# Reading an interface edit by edit: a minibinder against Peptidase M54

The target is a bacterial Peptidase M54; the sequence shown may be one domain of it. The binder is a 63-residue minibinder.

Target sequence: MIRIVTLSEFPPDVIDFVTRRLHAAYGMGCELEGEGEIPADALDDEQSAYDAVKVVDEMDDDVTLYADDKIVYLTNEPLTAPPGPMGRGPVDGYAQYGGGKALVTAHGLPDKGLPLEVGLAKRAAHYVGHLWDLHHCFDPRCAMHPGWSPGFAAYPEVALCLFDREKSERKIKLGSS

Starting binder, the first reference: MRIFDLVVEYLEENFSDKYEKHRVLERAEDFIKENGFIFPAADGEEPENREIHELFKEYEKRR

All structures and binding outcomes here are computed from predicted interfaces; none has been measured.

## The second helix and the long loop

Step 1 combines H22Q and A42D. In the reference, binder residue H22, on helix 2, lies against the target's F138 and F163. Binder A42, in the loop after that helix, makes only light contact with the target's A81, V91, G93 and Y127. Together, H22Q and A42D probably impair binding, and by a large margin. The model no longer settles on a reliable complex, so there are no new contacts to read. One plausible factor is that A42D puts a charge among mostly nonpolar neighbors. The reference stays as it was.

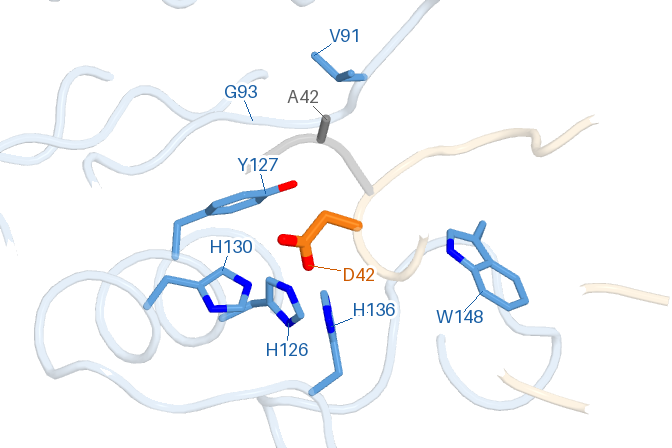
Close-up of A42D laid onto the earlier design's pose, with the old side chain gray, the new one orange, and target residues V91, G93, H126, Y127, H130, H136 and W148 blue. Each close-up shows one of several predicted models, with close polar atoms joined by dashes; the discussion ignores those that don't recur across predictions.

Step 2 tries H22F, A41M and G44F. H22 still sits against the target's F138 and F163. In the loop, binder A41 grazes the target's G93, Y94, A95 and Y127, while binder G44 grazes P90, V91 and W148. The short version for this set: likely much worse binding. Again no dependable placement emerges. G44F swaps the smallest residue for a large aromatic one, and the loop may lack room for it, though the three edits cannot be separated. The reference is unchanged.

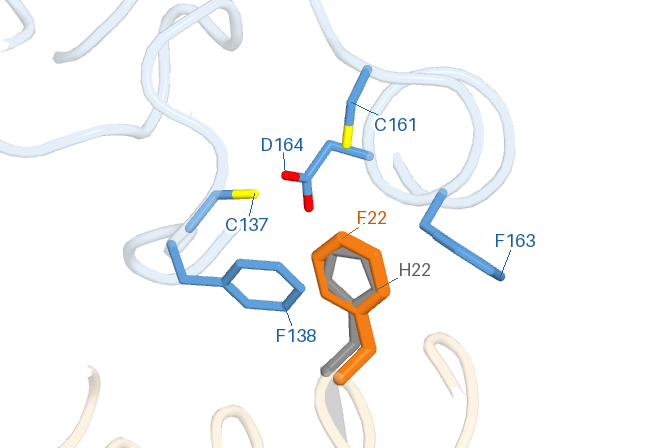
Close-up of H22F with target residues C137, F138, C161, F163 and D164.

Step 3 makes four edits: K21A, F37H, E45L and E46I. Binder K21, on helix 2, rests on the target's F138, and binder F37, in the loop, rests on P85. Binder E45 has slight contact with the target's P90, and E46, at helix 3, with W148. The predicted interface of this variant is likely far worse than the reference's. Its pose cannot be trusted, so the new side chains have no readable partners. K21A removes most of a side chain that covered F138, which may contribute. None of the four edits is kept.

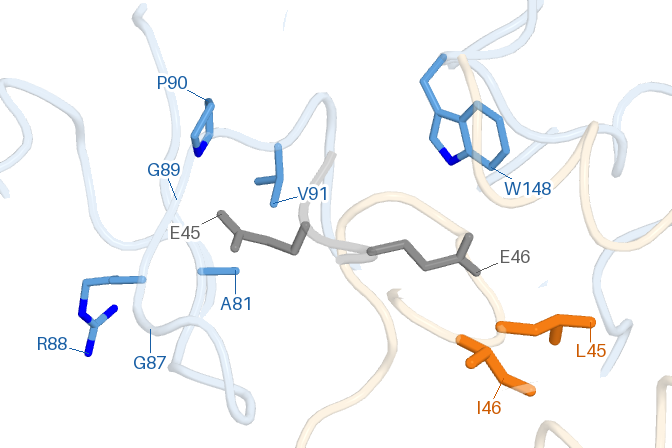
Close-up of E45L and E46I laid onto the earlier design's pose, with target residues A81, G87, R88, G89, P90, V91 and W148.

## Helix 1, residue 25 and the target's C137–W148 side

Step 4 pairs D5M with L25V. Binder D5, on helix 1, just reaches the target's W148. Binder L25, on helix 2, sits against the target's C137. Under D5M and L25V, predicted binding to the target is much worse. The complex is not resolved with any confidence. Valine is smaller than leucine and may fill the space beside C137 less well, but D5M changes at the same time. The reference stands.

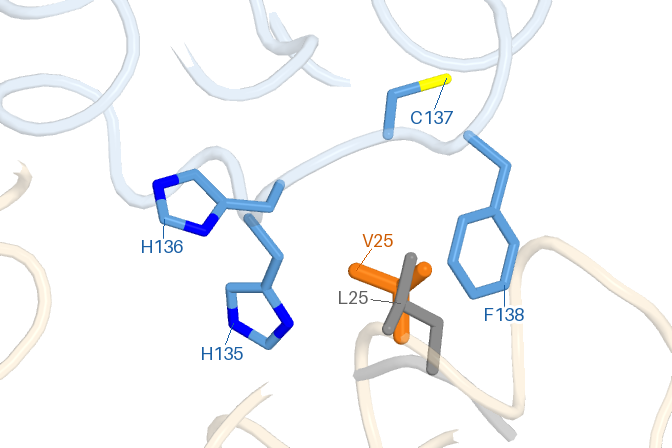
Close-up of L25V with target residues H135, H136, C137 and F138.

Step 5 brings R2V, H22Y, I38M and P40T. Binder R2, near the start of the chain, lies against the target's W148, and H22 against F138 and F163. In the loop, binder I38 touches the target's P82 and P40 touches H130. This combination probably impairs binding, again by a large margin. The prediction offers no trustworthy arrangement of the two chains. R2V gives up a positive charge beside the aromatic W148, a possible part of the loss. The reference does not change.

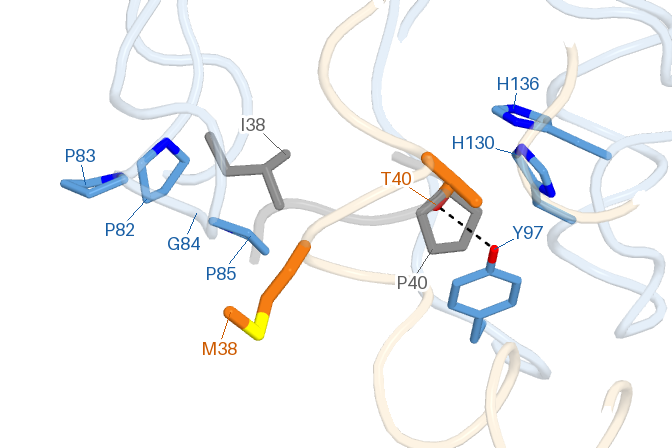
Close-up of P40T and I38M with target residues P82, P83, G84, P85, Y97, H130 and H136.

Step 6 tests F4Y and L25I. Binder F4, on helix 1, contacts the target's H136, C137, P146 and W148; binder L25 contacts C137. The short version for F4Y with L25I: likely much worse binding. No stable reading of the interface is available. F4Y adds a polar hydroxyl to a side chain in largely nonpolar surroundings, while L25I alters shape without changing size; either could matter. Both edits are dropped.

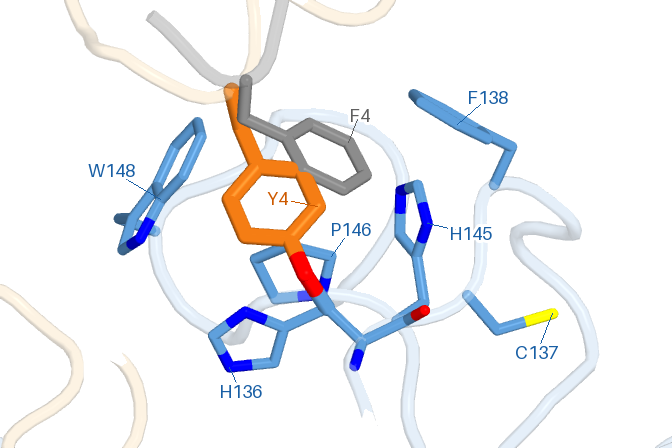
Close-up of F4Y with target residues H136, C137, F138, H145, P146 and W148.

## The patch from F138 to D164

Step 7 makes R2K, K18Y, H22K and A41L. Binder R2 lies on the target's W148, and binder K18, on helix 2, only skims F138. H22 rests on the target's F138 and F163, and A41 has light loop contacts with G93, Y94, A95 and Y127. The predicted interface of this variant is likely better than the reference's. K2 keeps its place on W148. Y18 now contacts the target's F138, D139 and C161 and hydrogen-bonds to D139. K22 touches C137, F138 and F163 and forms a salt bridge with D164, while L41 pairs backbone to backbone with A95. The new charge pair at D164 is a likely contributor, though the gain belongs to the set. All four edits are carried forward into the new reference.

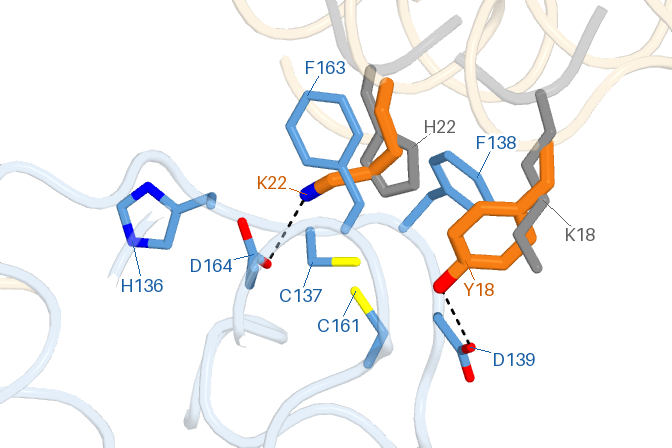
Close-up of H22K and K18Y with target residues H136, C137, F138, D139, C161, F163 and D164.

## The histidines and the loop beside them

Step 8 adds E29N and F37V to that reference. Binder E29, on helix 2, lies against the target's H135 and H136, and its side chain hydrogen-bonds to both the side chain and the backbone of H136. Binder F37 covers P85. Under E29N and F37V, predicted binding to the target is worse. N29 still touches H135 and bonds to the backbone of H136, but loses the other H136 contacts; V37 has no lasting target contact. Both new side chains are smaller, which may explain the thinner interface. The reference remains the step 7 design.

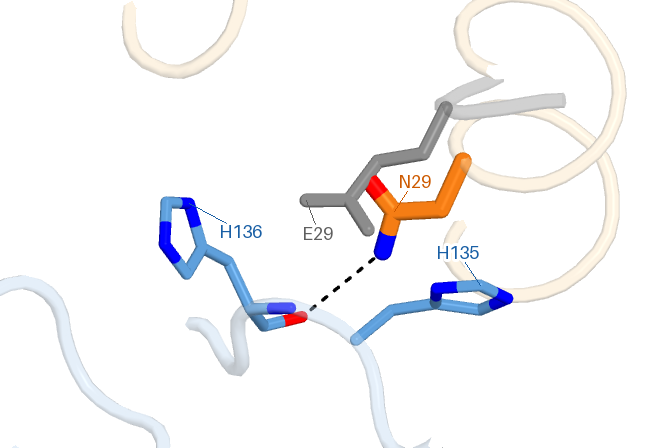
Close-up of E29N with target residues H135 and H136.

Step 9 combines D30H, L41V and D43K. Binder D30, on helix 2, hydrogen-bonds to the target's H135. In the loop, L41 pairs with the backbone of A95, and D43 hydrogen-bonds to H126, H130 and H136, with a further backbone hydrogen bond to Y127. These three edits probably impair binding severely. The binder shifts, and none of the three new residues keeps a steady target contact. D43K reverses the charge beside a cluster of histidines, which may be unfavorable. Nothing is carried forward.

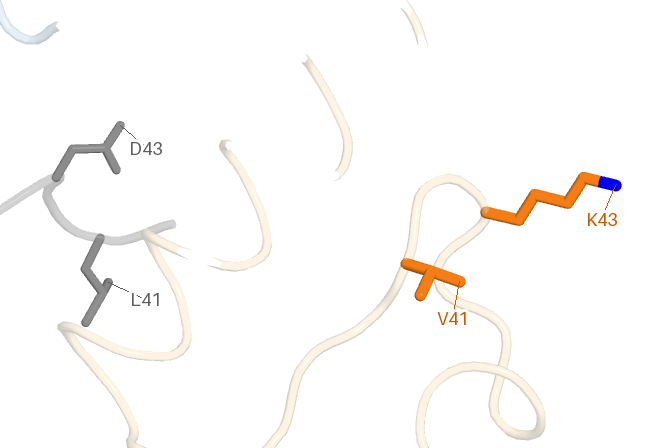
Close-up of D43K and L41V, with the old binder laid onto the new pose and no target residue close enough to be drawn.

## The face of helix 2

Step 10 edits four positions on helix 2: Y19Q, K21N, L25V and E26A. Binder Y19 lies on the target's F163 and hydrogen-bonds to E166. K21 contacts F138, and L25 contacts C137 and F138. E26 touches H135 and F163 and forms a salt bridge with K167, despite sitting near the like-charged D164. The short version for this set: likely much worse binding. The predicted complex is too uncertain to give replacement contacts. E26A removes the charge that pairs with K167, one likely cost among four. The reference holds.

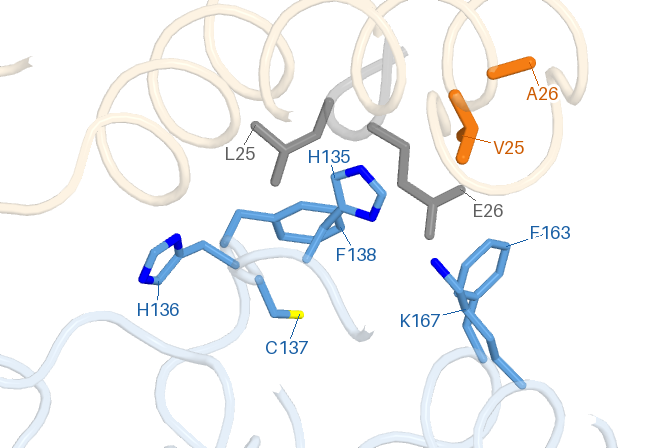
Close-up of E26A and L25V laid onto the earlier design's pose, with target residues H135, H136, C137, F138, F163 and K167.

Step 11 makes E12A, Y18N, K33M and F37Y. Binder E12, on helix 1, scarcely meets the target's F138. Y18 contacts F138, D139 and C161 and hydrogen-bonds to D139. K33, late in helix 2, rests on Y97, and F37 rests on P85. The predicted interface of this variant is likely worse than the reference's. N18 keeps only F138, and A12 touches nothing steadily. M33 stays on Y97, while Y37 reaches both P85 and M86. The lost tyrosine contacts at position 18 are a plausible cause, since position 37 gains one. The edits are not kept.

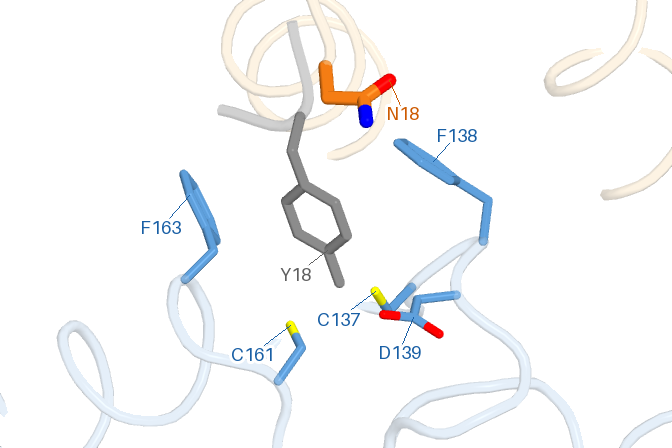
Close-up of Y18N with target residues C137, F138, D139, C161 and F163.

## Positions facing away from the target

Step 12 pairs I38D, in the loop, with L55K, on helix 3. In the reference, neither binder residue has a steady contact with the target. Under I38D and L55K, predicted binding to the target is better. D38 and K55 also make no steady contact. Elsewhere, binder P40 now meets the target's H136, but F37 loses P85 and D43 loses some of its contacts, so the contacts do not explain the gain. Charged residues may simply suit exposed positions better than greasy ones. Both edits join the reference.

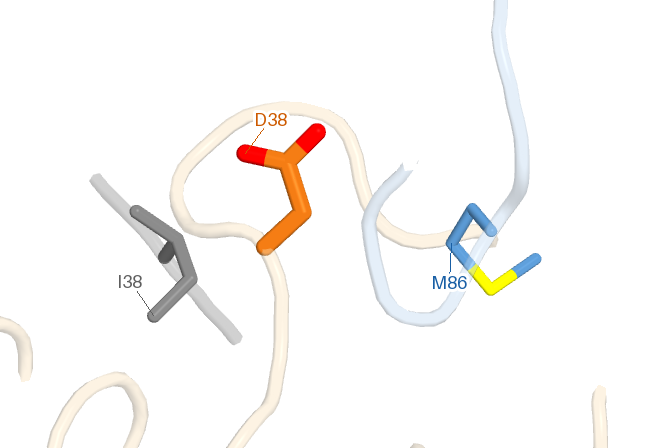
Close-up of I38D, with the old binder laid onto the new pose and target residue M86.

## The acidic edge around D164

Step 13 tries K22H, I32L and Y59E. Binder K22 contacts the target's C137, F138 and F163 and forms the salt bridge with D164. Binder I32, on helix 2, and Y59, on helix 3, have no steady target contacts. This set probably impairs binding. H22 keeps its three neighbors but not the salt bridge; L32 and E59 still touch nothing steadily. Losing the charge pair with D164 is the clearest change, although the other edits may add to the effect. K22 remains in the reference.

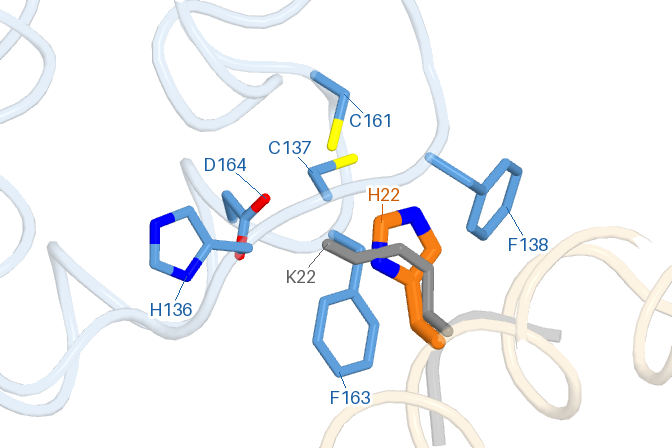
Close-up of K22H with target residues H136, C137, F138, C161, F163 and D164.

Step 14 pairs K2M with R23E. Binder K2 lies on the target's W148, and binder R23, on helix 2, lies on F163. The short version for K2M with R23E: likely much worse binding. The model cannot place this variant reliably. R23E turns a positive charge negative beside F163, whose neighbor in sequence is the acidic D164, so repulsion is possible. The pair is set aside.

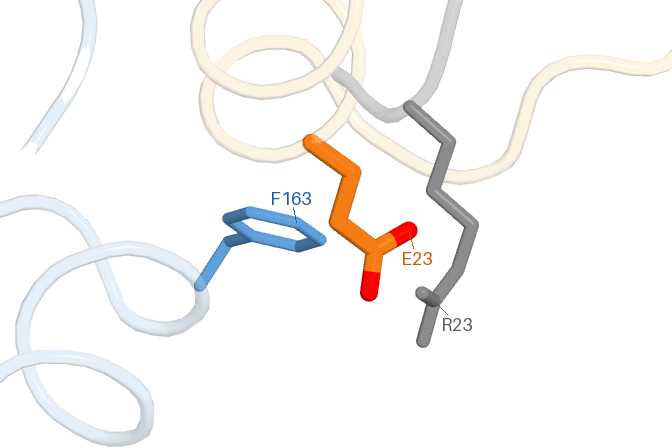
Close-up of R23E laid onto the earlier design's pose, with target residue F163.

## Supporting positions and the two ends of the patch

Step 15 makes L11E and D38T. Binder L11, on helix 1, has only marginal contact with the target's F138; D38, in the loop, has none that lasts. The predicted interface of this variant is likely far worse than the reference's. No credible pose results. Such slight contacts do not account for so large a drop. L11E replaces a nonpolar side chain with a charge, which might disturb the binder itself. The reference is untouched.

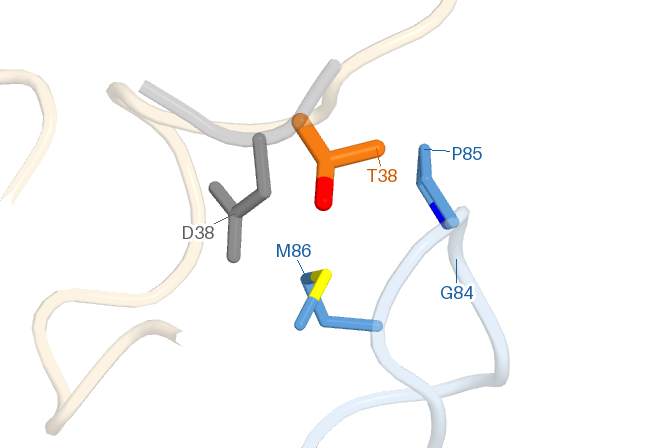
Close-up of D38T laid onto the earlier design's pose, with target residues G84, P85 and M86.

Step 16 combines F4I and E26W. Binder F4 now contacts the target's C137, H145, P146 and W148. E26 touches H135 and F163 and holds its salt bridge with K167. Under F4I and E26W, predicted binding to the target is much worse. The interface cannot be read with confidence. One edit removes an aromatic ring near W148, the other a negative charge near K167, and the result does not say which costs more. Both are rejected.

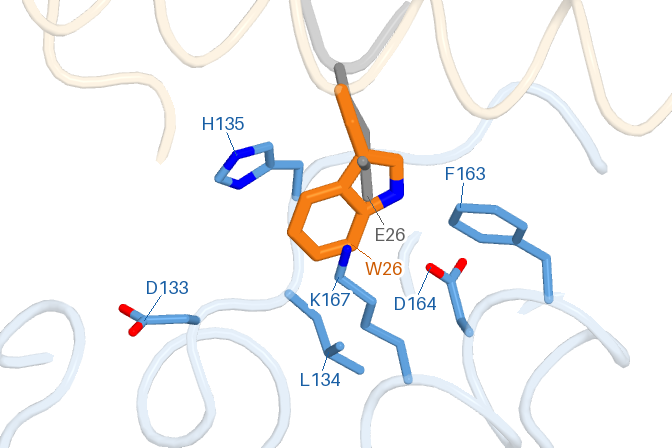
Close-up of E26W with target residues D133, L134, H135, F163, D164 and K167.

Step 17 tries K2A and K22Y. K2 lies on the target's W148; K22 contacts C137, F138 and F163 and pairs with D164. These two edits probably impair binding. A2 still touches W148. Y22 contacts F163 and D164 and hydrogen-bonds to D164, but loses C137, F138 and the salt bridge. A hydrogen bond may not fully replace the opposite charge, although K2A also removes a charge. The reference keeps both lysines.

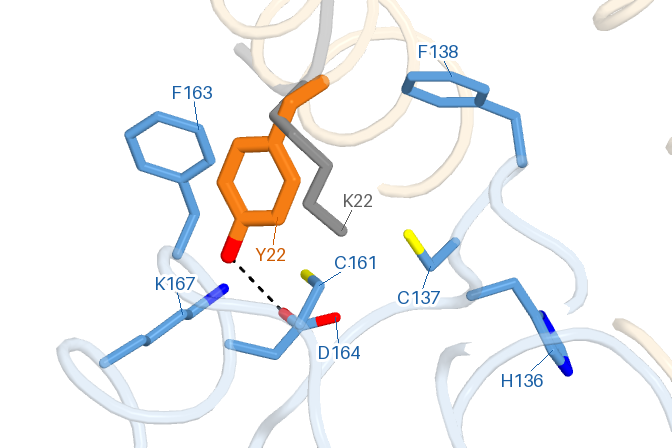
Close-up of K22Y with target residues H136, C137, F138, C161, F163, D164 and K167.

Step 18 makes Y19F, D30T, G36M and D38M. Y19 lies on the target's F163 and hydrogen-bonds to E166. D30 contacts H135 and hydrogen-bonds to it. Binder G36 and D38, in the loop, have no steady target contact. The short version for this set: likely much worse binding. The pose moves. F19 gains L162 and keeps F163, but cannot hydrogen-bond to E166 through its side chain. T30 only brushes H135, M36 brushes P85 and M86, and M38 remains without a steady contact. Lost polar contacts at 19 and 30 may contribute. The edits are discarded.

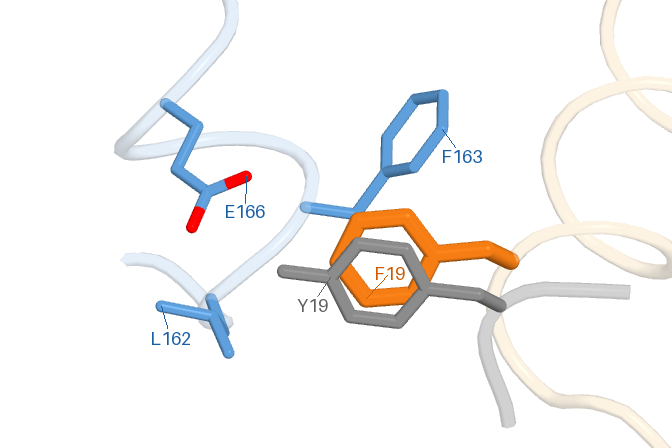
Close-up of Y19F with target residues L162, F163 and E166.

## The loop beside H136 and W148

Step 19 combines F39L, P40V and P47E. Binder F39 lightly touches the target's H136, P40 contacts H136 and P146, and P47, at helix 3, has no steady target contact. The predicted interface of this variant is likely better than the reference's. L39 keeps the light touch on H136. V40 retains H136 and P146, adds W148, and forms a backbone hydrogen bond to W148. E47 still has no steady contact. The added contacts at position 40 may explain part of the gain, but the three edits are not separated. All three are carried forward.

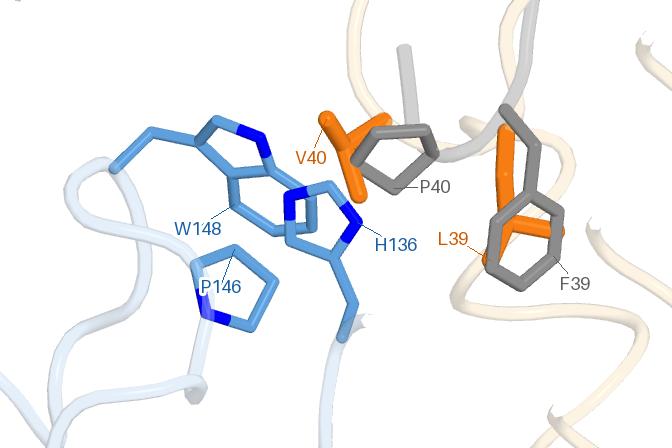
Close-up of P40V and F39L with target residues H136, P146 and W148.

## The overall best design

The best design is the one reached at step 19. It carries R2K, K18Y, H22K, I38D, F39L, P40V, A41L, P47E and L55K, and is predicted to bind far better than the start.

Best binder: MKIFDLVVEYLEENFSDYYEKKRVLERAEDFIKENGFDLVLADGEEEENREIHEKFKEYEKRR

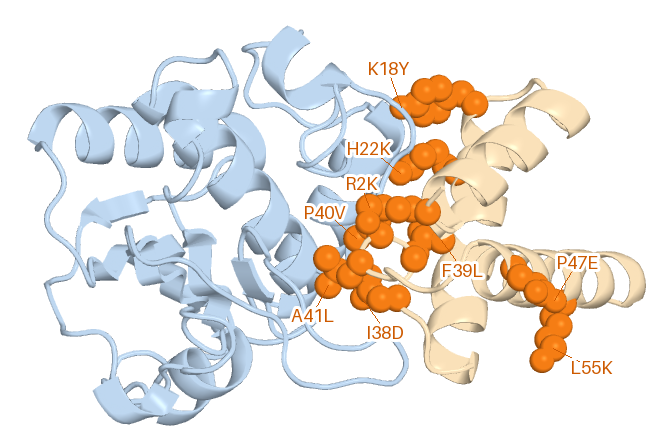
The whole final complex, with the target pale blue, the binder pale orange, and the side chains that differ from the start shown as orange spheres.

## What this target wants from a binder

The predictions favor a helix that matches a mixed surface, greasy in places and charged in others. At the target's D164, they favor a positive side chain: K22 is in the best design, while glutamine, phenylalanine, tyrosine and histidine at that position all appear in losing sets. Near K167 they favor the negative E26, and around H135 and H136 the acidic E29 and D30. Y18 and Y19 offer both an aromatic ring and a polar group, suiting F138 with D139, and F163 with E166.

Next to C137, leucine at position 25 is the safer choice, as valine and isoleucine appear only in losing sets. Near P146 and W148, F4 is favored over tyrosine or isoleucine, V40 adds nonpolar contact, and a positive residue at position 2 looks preferable to a neutral one. In the loop, L41 against V91 and F37 against M86 supply further nonpolar contact.

Avoid reversing the charge at R23 or D43, adding a charge at A42, or placing a large ring at G44. Where a position has no steady target contact, as at 38, 47 and 55, charged residues are compatible with good predictions, though D38T and D38M appear in losing sets. Most of these edits were tried in groups, so each lesson is a lead to test one edit at a time.